Scientist: A phenylalanine on the target's first helix has several binder side chains gathered around it. The target is an HTH cro/C1-type domain-containing protein from Eubacteriales, possibly just one domain of it.

Its sequence is: MKKYQTFDEMFNDDEMVSPEDREQINLEVALIGKMVEAREARGLSQRELAEISGVKQPAIARIESMKSTPQLDTLLKVLVPLGYTLKIVPLKPNSHA

The starting minibinder, 89 residues long, is: MSLEELVRELIDGIPEYLKEANHAERLKVLKTILVFFKQFVKEYDEEEVVEQFKELAEALKDYLGKDEIEYLDEEIEEEVEALKEKKKQ

Predicted complex (target, then binder):
């Protein structure tokens, strides 16, 4: 008999995924997902984004495939032409061990 | 939850989740698998955990792309390598 009905039930169970790991996953996923979404919404290839951002296309490909973790300046060089920036926001009230 | 129970739960739950998953949701699955790997190598024999997670990847091969499987394999190898360096200390 399985304990969870869905993957999301397991992901949101603090006994399985700590609040800290969940926030890190959510952040990484949101950043890469938004970058891909914004690029595709503008009809841009990775090569075209490279030209307008000044970031080499292989680096963009590795970031989008999660093969590399971008430094902050590289991430902003890609996001700003797509119309996005980064902000520091408070954690949710239930983000604790 | 035991290692075998975890792997069974993931094999049961992940395929359904991936049916309608966008790029971000697929990344969430991959990152979550890696979090579980890191947790279980602390509690179980490293070789046993690697074997079980390789079985997981094989069970998911029809639901994950080749690049996603390679990503998991590479990250697991890196974590094993990091653990070996810590044991030398």
């Amino acid at each position: 008999m399985k304990k969870y009905q869905t993957f999301d039930e397991m992901f949101n169970d603090d006994e399985m995924v700590s609040p800290e790991d969940r926030e890190q996953i959510n952040l990484e996923v949101a950043l890469i997902g938004k970058m891909v979404e914004a690029r595709e919404a503008r009809g841009l290839s990775q090569r075209e984004l490279a030209e307008i951002s000044g970031v080499k296309q292989p680096a963009i490909a590795r970031i989008e495939s999660m093969k590399s973790t971008p430094q902050l300046d590289t991430l902003l060089k890609v996001l700003v032409p797509l119309g996005y920036t980064l902000k520091i926001v408070p954690l949710k009230p239930n983000s604790h061990a | 939850m035991s290692l075998e129970e975890l792997v069974r739960e993931l094999i049961d739950g992940i395929p359904e989740y991936l049916k309608e998953a966008n790029h971000a949701e697929r990344l969430k699955v991959l990152k979550t698998i890696l979090v579980f790997f890191k947790q279980f190598v602390k509690e179980y024999d490293e070789e046993e955990v690697v074997e079980q997670f390789k079985e997981l990847a094989e069970a998911l091969k029809d639901y994950l792309g080749k690049d996603e499987i390679e990503y998991l394999d590479e990250e697991i190898e890196e974590e094993v390598e990091a653990l070996k360096e810590k044991k030398k200390q």

How do they meet?

Colleague: That residue is the target's Phe7. The binder's first two helices surround it, the second continues across the target's Ile25, Val29 and Met66, and the fourth reaches the loop bearing Met66 and Lys67. Every structure and binding outcome here is computed, not measured. Each design is compared with the reference, the best so far, initially this starting sequence.

Scientist: I'm worried D67G might wreck binding. Should I be?

Colleague: No, it's predicted to leave binding alone. The binder's Asp67, in helix 4, has no steady contact with the target, and neither does glycine. Glycine can destabilize a helix, but no cost shows here. The reference stays.

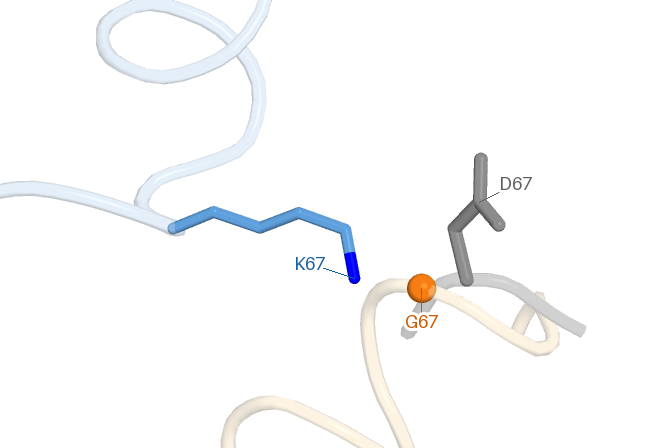
D67G near the target's Lys67, with the old side chain in gray, the new in orange and target residues in blue. In every panel, a dashed line is a polar contact in that particular model; the text goes by what most predictions agree on, which may be fewer bonds.

Scientist: Should I expect E74A to leave binding intact, or change it?

Colleague: Expect it intact. The binder's Glu74, also in helix 4, forms a salt bridge with the target's Lys67, which alanine gives up. That pair seems to contribute little, as is common for charges exposed to water. Like any tie, this swap isn't carried forward.

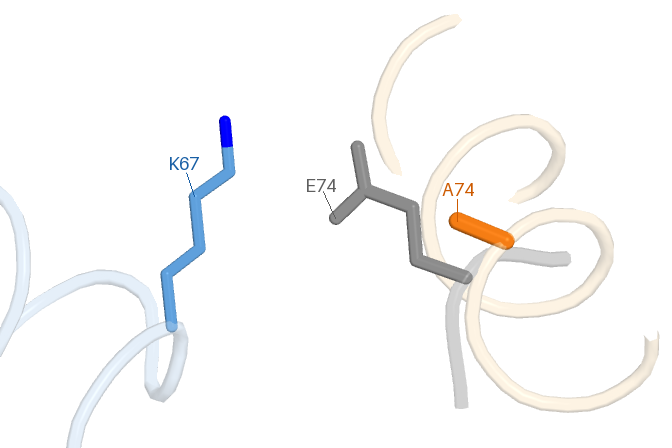
E74A beside the target's Lys67.

Scientist: Would you tag A24Q as better, worse or a tie?

Colleague: A predicted tie. Ala24, in the binder's helix 2, only grazes the target's Val29 and Gly33, while the longer glutamine rests against both. The binder's Leu27 also reaches that valine, but its His23 loses a hydrogen bond to the target's Glu64 backbone. The gains and loss may cancel.

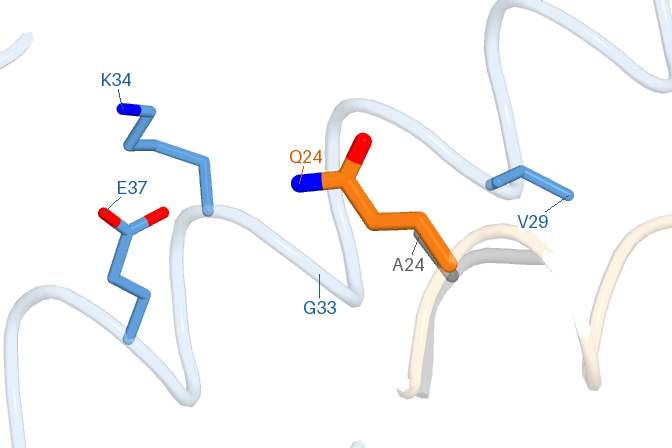
A24Q with the target's Val29, Gly33, Lys34 and Glu37.

Scientist: What's Y71Q likely to do to binding?

Colleague: Likely nothing, by the prediction. Tyr71, in the binder's helix 4, lies against the target's Met66. Glutamine instead hydrogen-bonds to the target's Ser65 backbone and leans on Lys67. Elsewhere, the binder's Leu27 meets Ser65, and its Gln39 loses a hydrogen bond to the target's Met16 backbone. This loop seems to accept either an aromatic or a polar partner.

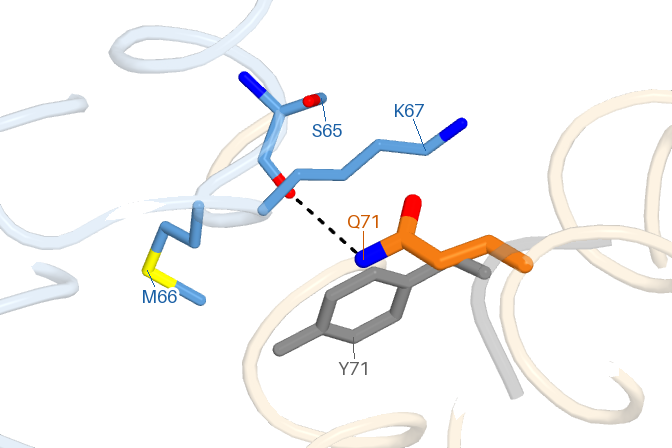
Y71Q with the target's Ser65, Met66 and Lys67.

Scientist: If we swap in E70N, does the binder hold on any differently?

Colleague: Not really; the modelled hold is much as before. The binder's Glu70, in helix 4, just brushes the target's Lys67, and the shorter, neutral asparagine makes no lasting contact. There was probably little to lose.

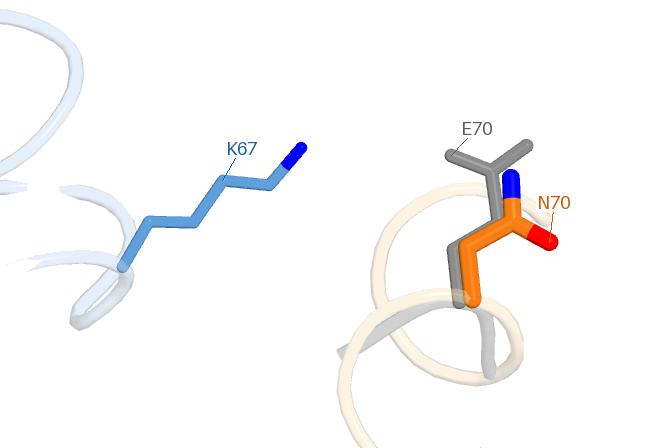
E70N near the target's Lys67.

Scientist: Are E9M, L27Q and E70P together likely to harm binding?

Colleague: Yes, they're predicted to be harmful. The binder's Glu9, in helix 1, hydrogen-bonds to the backbone of the target's Lys3 and Tyr4. Methionine lies against Tyr4 and Met10 but cannot replace those bonds. In helix 2, Leu27 touches the target's Ile32 and Met66, whereas polar glutamine keeps only Met66. Proline at 70 makes no steady contact and may distort helix 4, where Tyr71 slips off Met66. Any of these could contribute, and none is kept.

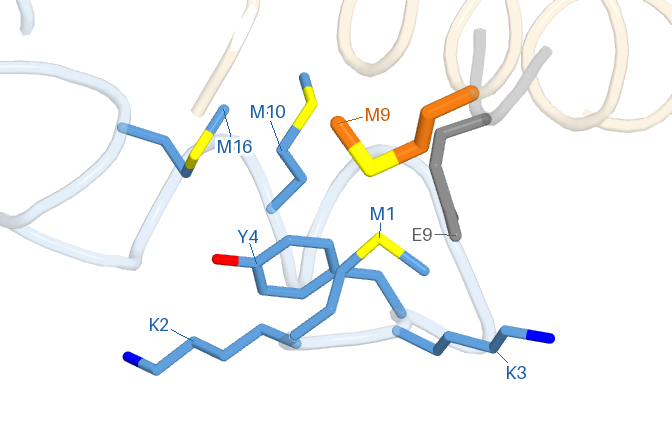
E9M with the target's Met1, Lys2, Lys3, Tyr4, Met10 and Met16.

Scientist: Should I worry that K88N might wreck binding?

Colleague: No, predicted binding is about the same. Lys88 sits at the binder's far end, in helix 4, and neither it nor asparagine engages the target.

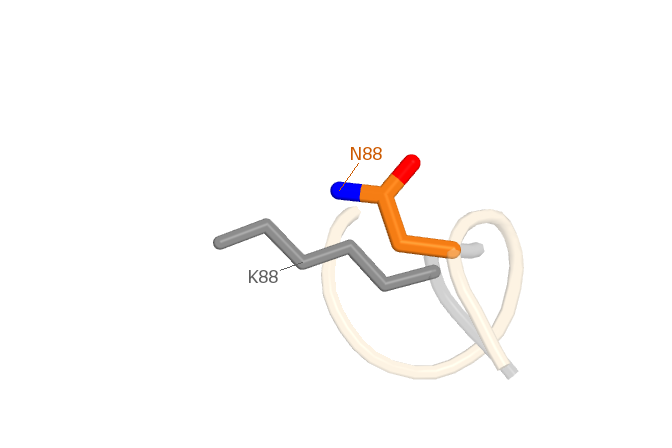
K88N, with no target residue close enough to draw.

Scientist: Should I expect E70Q to change binding, or leave it intact?

Colleague: It should leave it intact, the predictions say. Glutamine keeps glutamate's length without the charge, and the glancing contact with the target's Lys67 fades. Together with E70N, this suggests the binder needs no acid at 70.

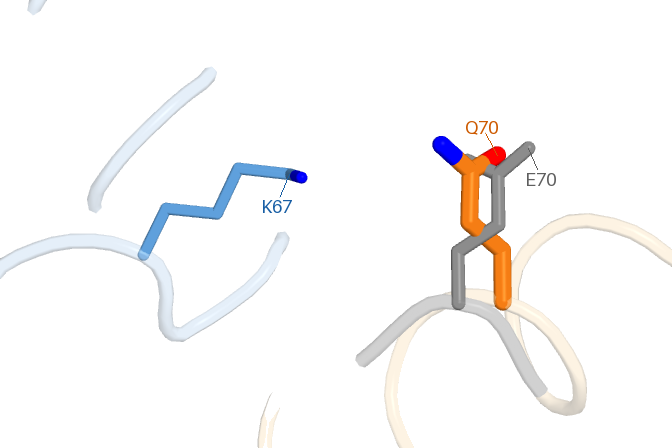
E70Q near the target's Lys67.

Scientist: Tag the design with L27W, K28M and K31V: better, worse or tie?

Colleague: Worse, as computed. All three sit in the binder's helix 2. Tryptophan at 27 keeps the target's Met66 but trades Ile32 for Ser65. Methionine at 28 retains the packing against Phe7, Phe11 and Val29 and adds Ile25, but forfeits Lys28's salt bridge to the target's Asp8. Valine at 31 still touches Ile25, yet loses Met66 and the salt bridge to the target's Glu28. The binder's Glu9 also lets go of Lys3. Making this stretch greasier evidently isn't enough, though the blame can't be divided. The reference stands.

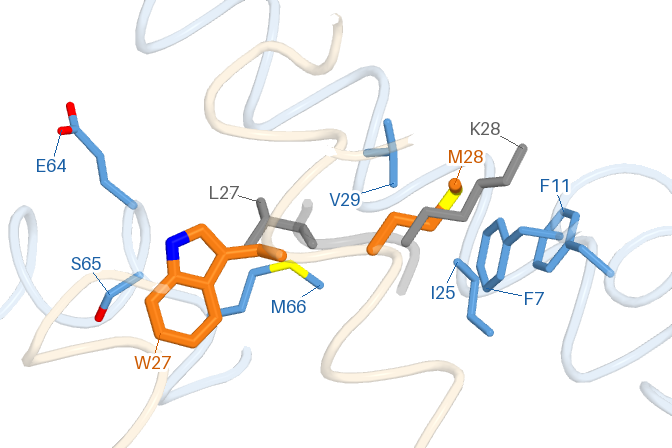
K28M and L27W with target residues including Phe7, Phe11, Val29, Ser65 and Met66.

Scientist: What's E9K alone likely to do?

Colleague: Likely diminish binding, according to the prediction. The binder's Glu9 nestles against the target's Lys2, Lys3 and Met10 while bonding to the backbone of Lys3 and Tyr4. Lysine loses those bonds and only skims Lys2 and Met10. A carboxylate can accept hydrogen bonds from backbone amides, which lysine cannot, and the nearby target lysines probably repel a positive charge. Small packing gains elsewhere apparently don't compensate, so Glu9 stays.

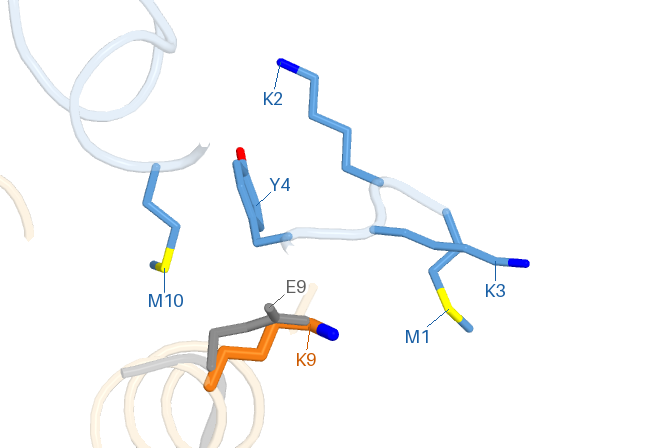
E9K with the target's Met1, Lys2, Lys3, Tyr4 and Met10.

Scientist: With I14V, does the binder hold on any differently?

Colleague: Not really, in the model. Ile14, in the binder's helix 1, presses on the target's Phe7, and valine does too. Both are branched and nonpolar, and the ring seems not to miss one carbon.

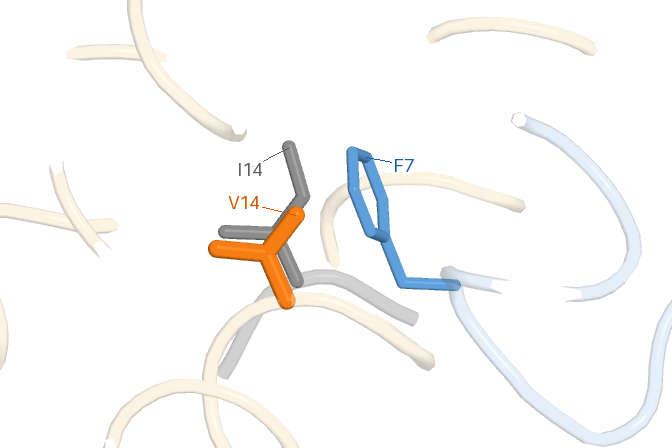
I14V against the target's Phe7.

Scientist: Is L27M likely to be harmful?

Colleague: No, it's predicted to be beneficial, and this design becomes the reference. The binder's Leu27 touched the target's Ile32 and Met66; methionine keeps only Met66. The binder's Lys31 gains a hydrogen bond to the Met66 backbone, while its His23 and Val35 lose packing against the target's Val36 and Ile25, respectively. A flexible, unbranched side chain may let helix 2 settle more comfortably, but the contacts don't clearly explain the gain.

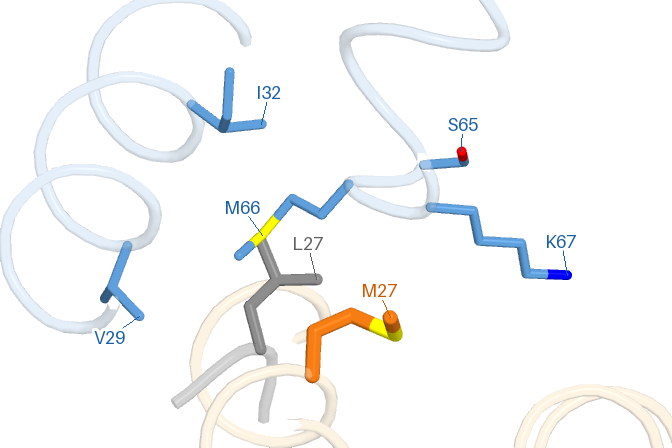
L27M with the target's Val29, Ile32, Ser65, Met66 and Lys67.

Scientist: I'm worried H23R, A24N and K31M together might wreck binding. Should I be?

Colleague: No, they're predicted to enhance it, and all three join Met27 in the new reference. In that earlier design, the binder's His23 hydrogen-bonded to the backbone of the target's Glu64 and Ser65. Arginine instead lies along the target's Val36 and forms a salt bridge with Glu40. Asparagine at 24 touches the target's Val29, as alanine did. Methionine at 31 gives up lysine's salt bridge to Glu28 and its backbone hydrogen bond, but keeps the packing on Ile25, Glu28 and Met66 and adds Val29. The binder's Met27 now reaches Val29 and Ile32 too. A long nonpolar side chain plausibly suits this oily patch, though no single swap can take the credit.

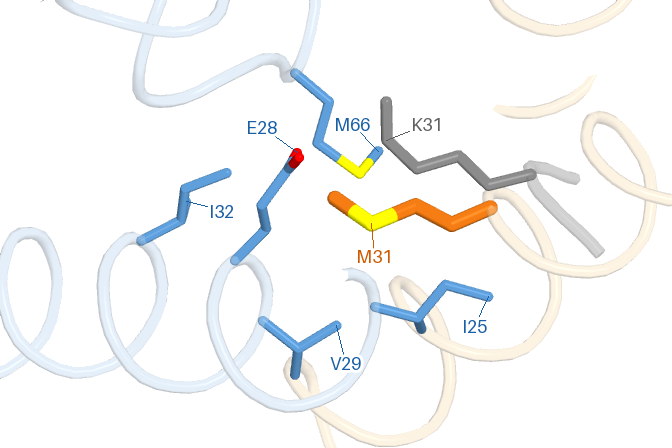
K31M with the target's Ile25, Glu28, Val29, Ile32 and Met66.

Scientist: Should I expect M27K, K28I and V29I to leave binding intact, or change it?

Colleague: Change it, and the prediction is far worse. In the binder's helix 2, lysine at 27 hydrogen-bonds to the target's Glu64 backbone but loses Ile32, and brings a charge beside Val29 and Met66. Isoleucine at 28 packs well enough but cannot pair with the target's Asp8. Isoleucine at 29 touches Phe7 just as valine did. The binder's Glu9 also loses Lys3. The misplaced charge and missing salt bridge are reasonable suspects, though neither is isolated. The reference is unchanged.

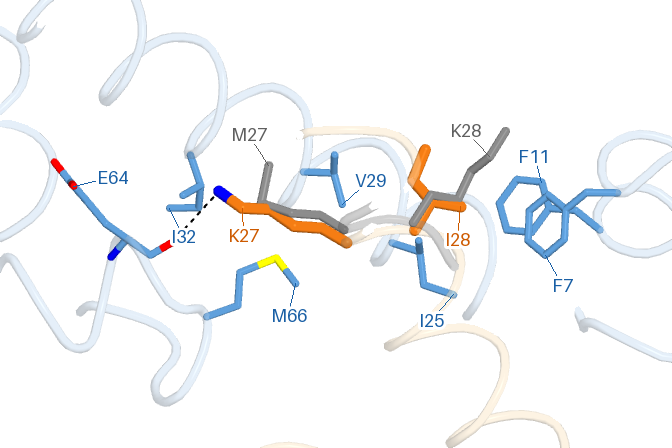
K28I and M27K with target residues including Phe11, Ile25, Val29, Ile32, Glu64 and Met66.

Scientist: Better, worse or tie for Y17L, N24Y and M31D?

Colleague: Predicted far worse, so none is kept. In the reference, the binder's Tyr17, in helix 1, covers the target's Phe7 and Asp8, Asn24 touches Val29, and Met31 fills the patch around Ile25 and Met66. The new design has no reliable placement on the target, so its contacts can't be read. Aspartate among nonpolar residues and beside the target's Glu28 would be chemically awkward, but the smaller residue at 17 or the bulkier one at 24 could also matter.

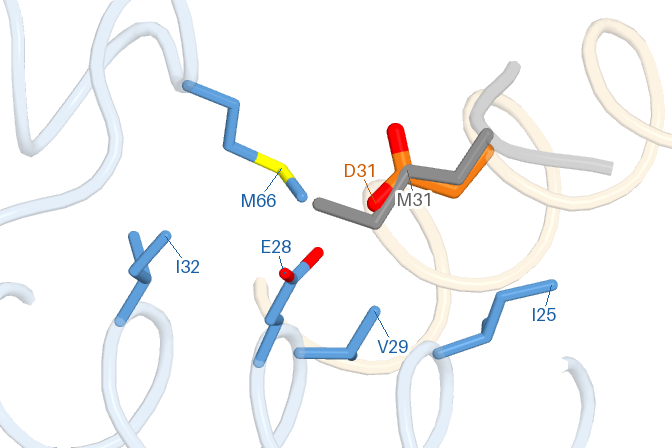
M31D with the target's Ile25, Glu28, Val29, Ile32 and Met66.

Scientist: What are I14W, M27Y and M31Q likely to do?

Colleague: Likely diminish binding, with a large predicted drop. Tryptophan at the binder's position 14 still meets the target's Phe7, but is much bulkier. Tyrosine at 27 hydrogen-bonds to the target's Glu28 and keeps Val29 and Met66, yet loses Ile32. Glutamine at 31 retains only Ile25. The binder's Glu9 also loses its bond to the Tyr4 backbone. Crowding and thinner nonpolar packing may both contribute, and the reference stays.

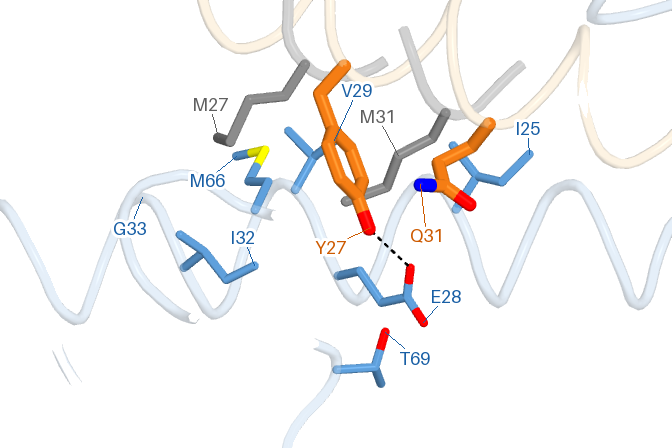
M27Y and M31Q with target residues including Ile25, Glu28, Val29, Ile32 and Met66.

Scientist: Which design comes out best overall?

Colleague: The one carrying H23R, A24N, L27M and K31M. It's predicted to bind far better than the start, with a confidently modelled interface.

Its sequence is: MSLEELVRELIDGIPEYLKEANRNERMKVLMTILVFFKQFVKEYDEEEVVEQFKELAEALKDYLGKDEIEYLDEEIEEEVEALKEKKKQ

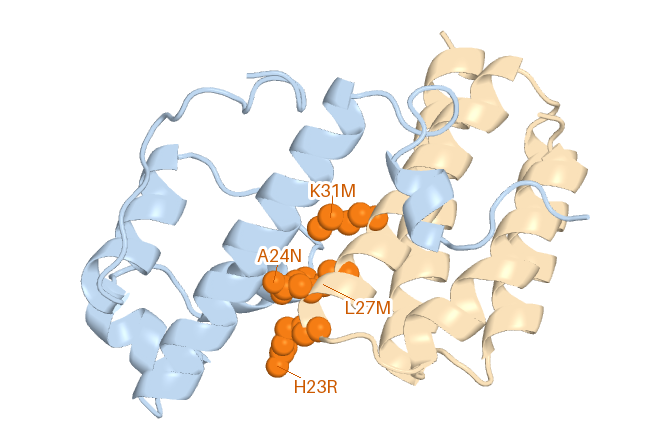
The final complex, with the target in pale blue, the binder in pale orange and side chains that differ from the start as orange spheres.

Scientist: So what does this target want from a binder?

Colleague: The predictions favor nonpolar packing flanked by well-placed charges. The binder's Leu10, Ile14, Tyr17, Val29 and Thr32 surround the target's Phe7, and its Phe36 covers Met10, Met16 and Val17, though most of these were never varied alone. Flexible methionines at binder positions 27 and 31 suit the patch formed by the target's Ile25, Val29, Ile32 and Met66.

Among the binder's charges, Glu9 has the clearest support, facing the target's N-terminal backbone and lysines. Lys28 pairs with the target's Asp8 and Arg23 with Glu40, although both were changed only alongside other swaps.

The predictions argue against lysine at 9 and, less directly, against losing Lys28, putting aromatic or polar residues at 27, or putting short or acidic ones at 31. Helix 4 tolerates every single swap tried but gains from none, so the modelled interface appears to rest mainly on helices 1 and 2.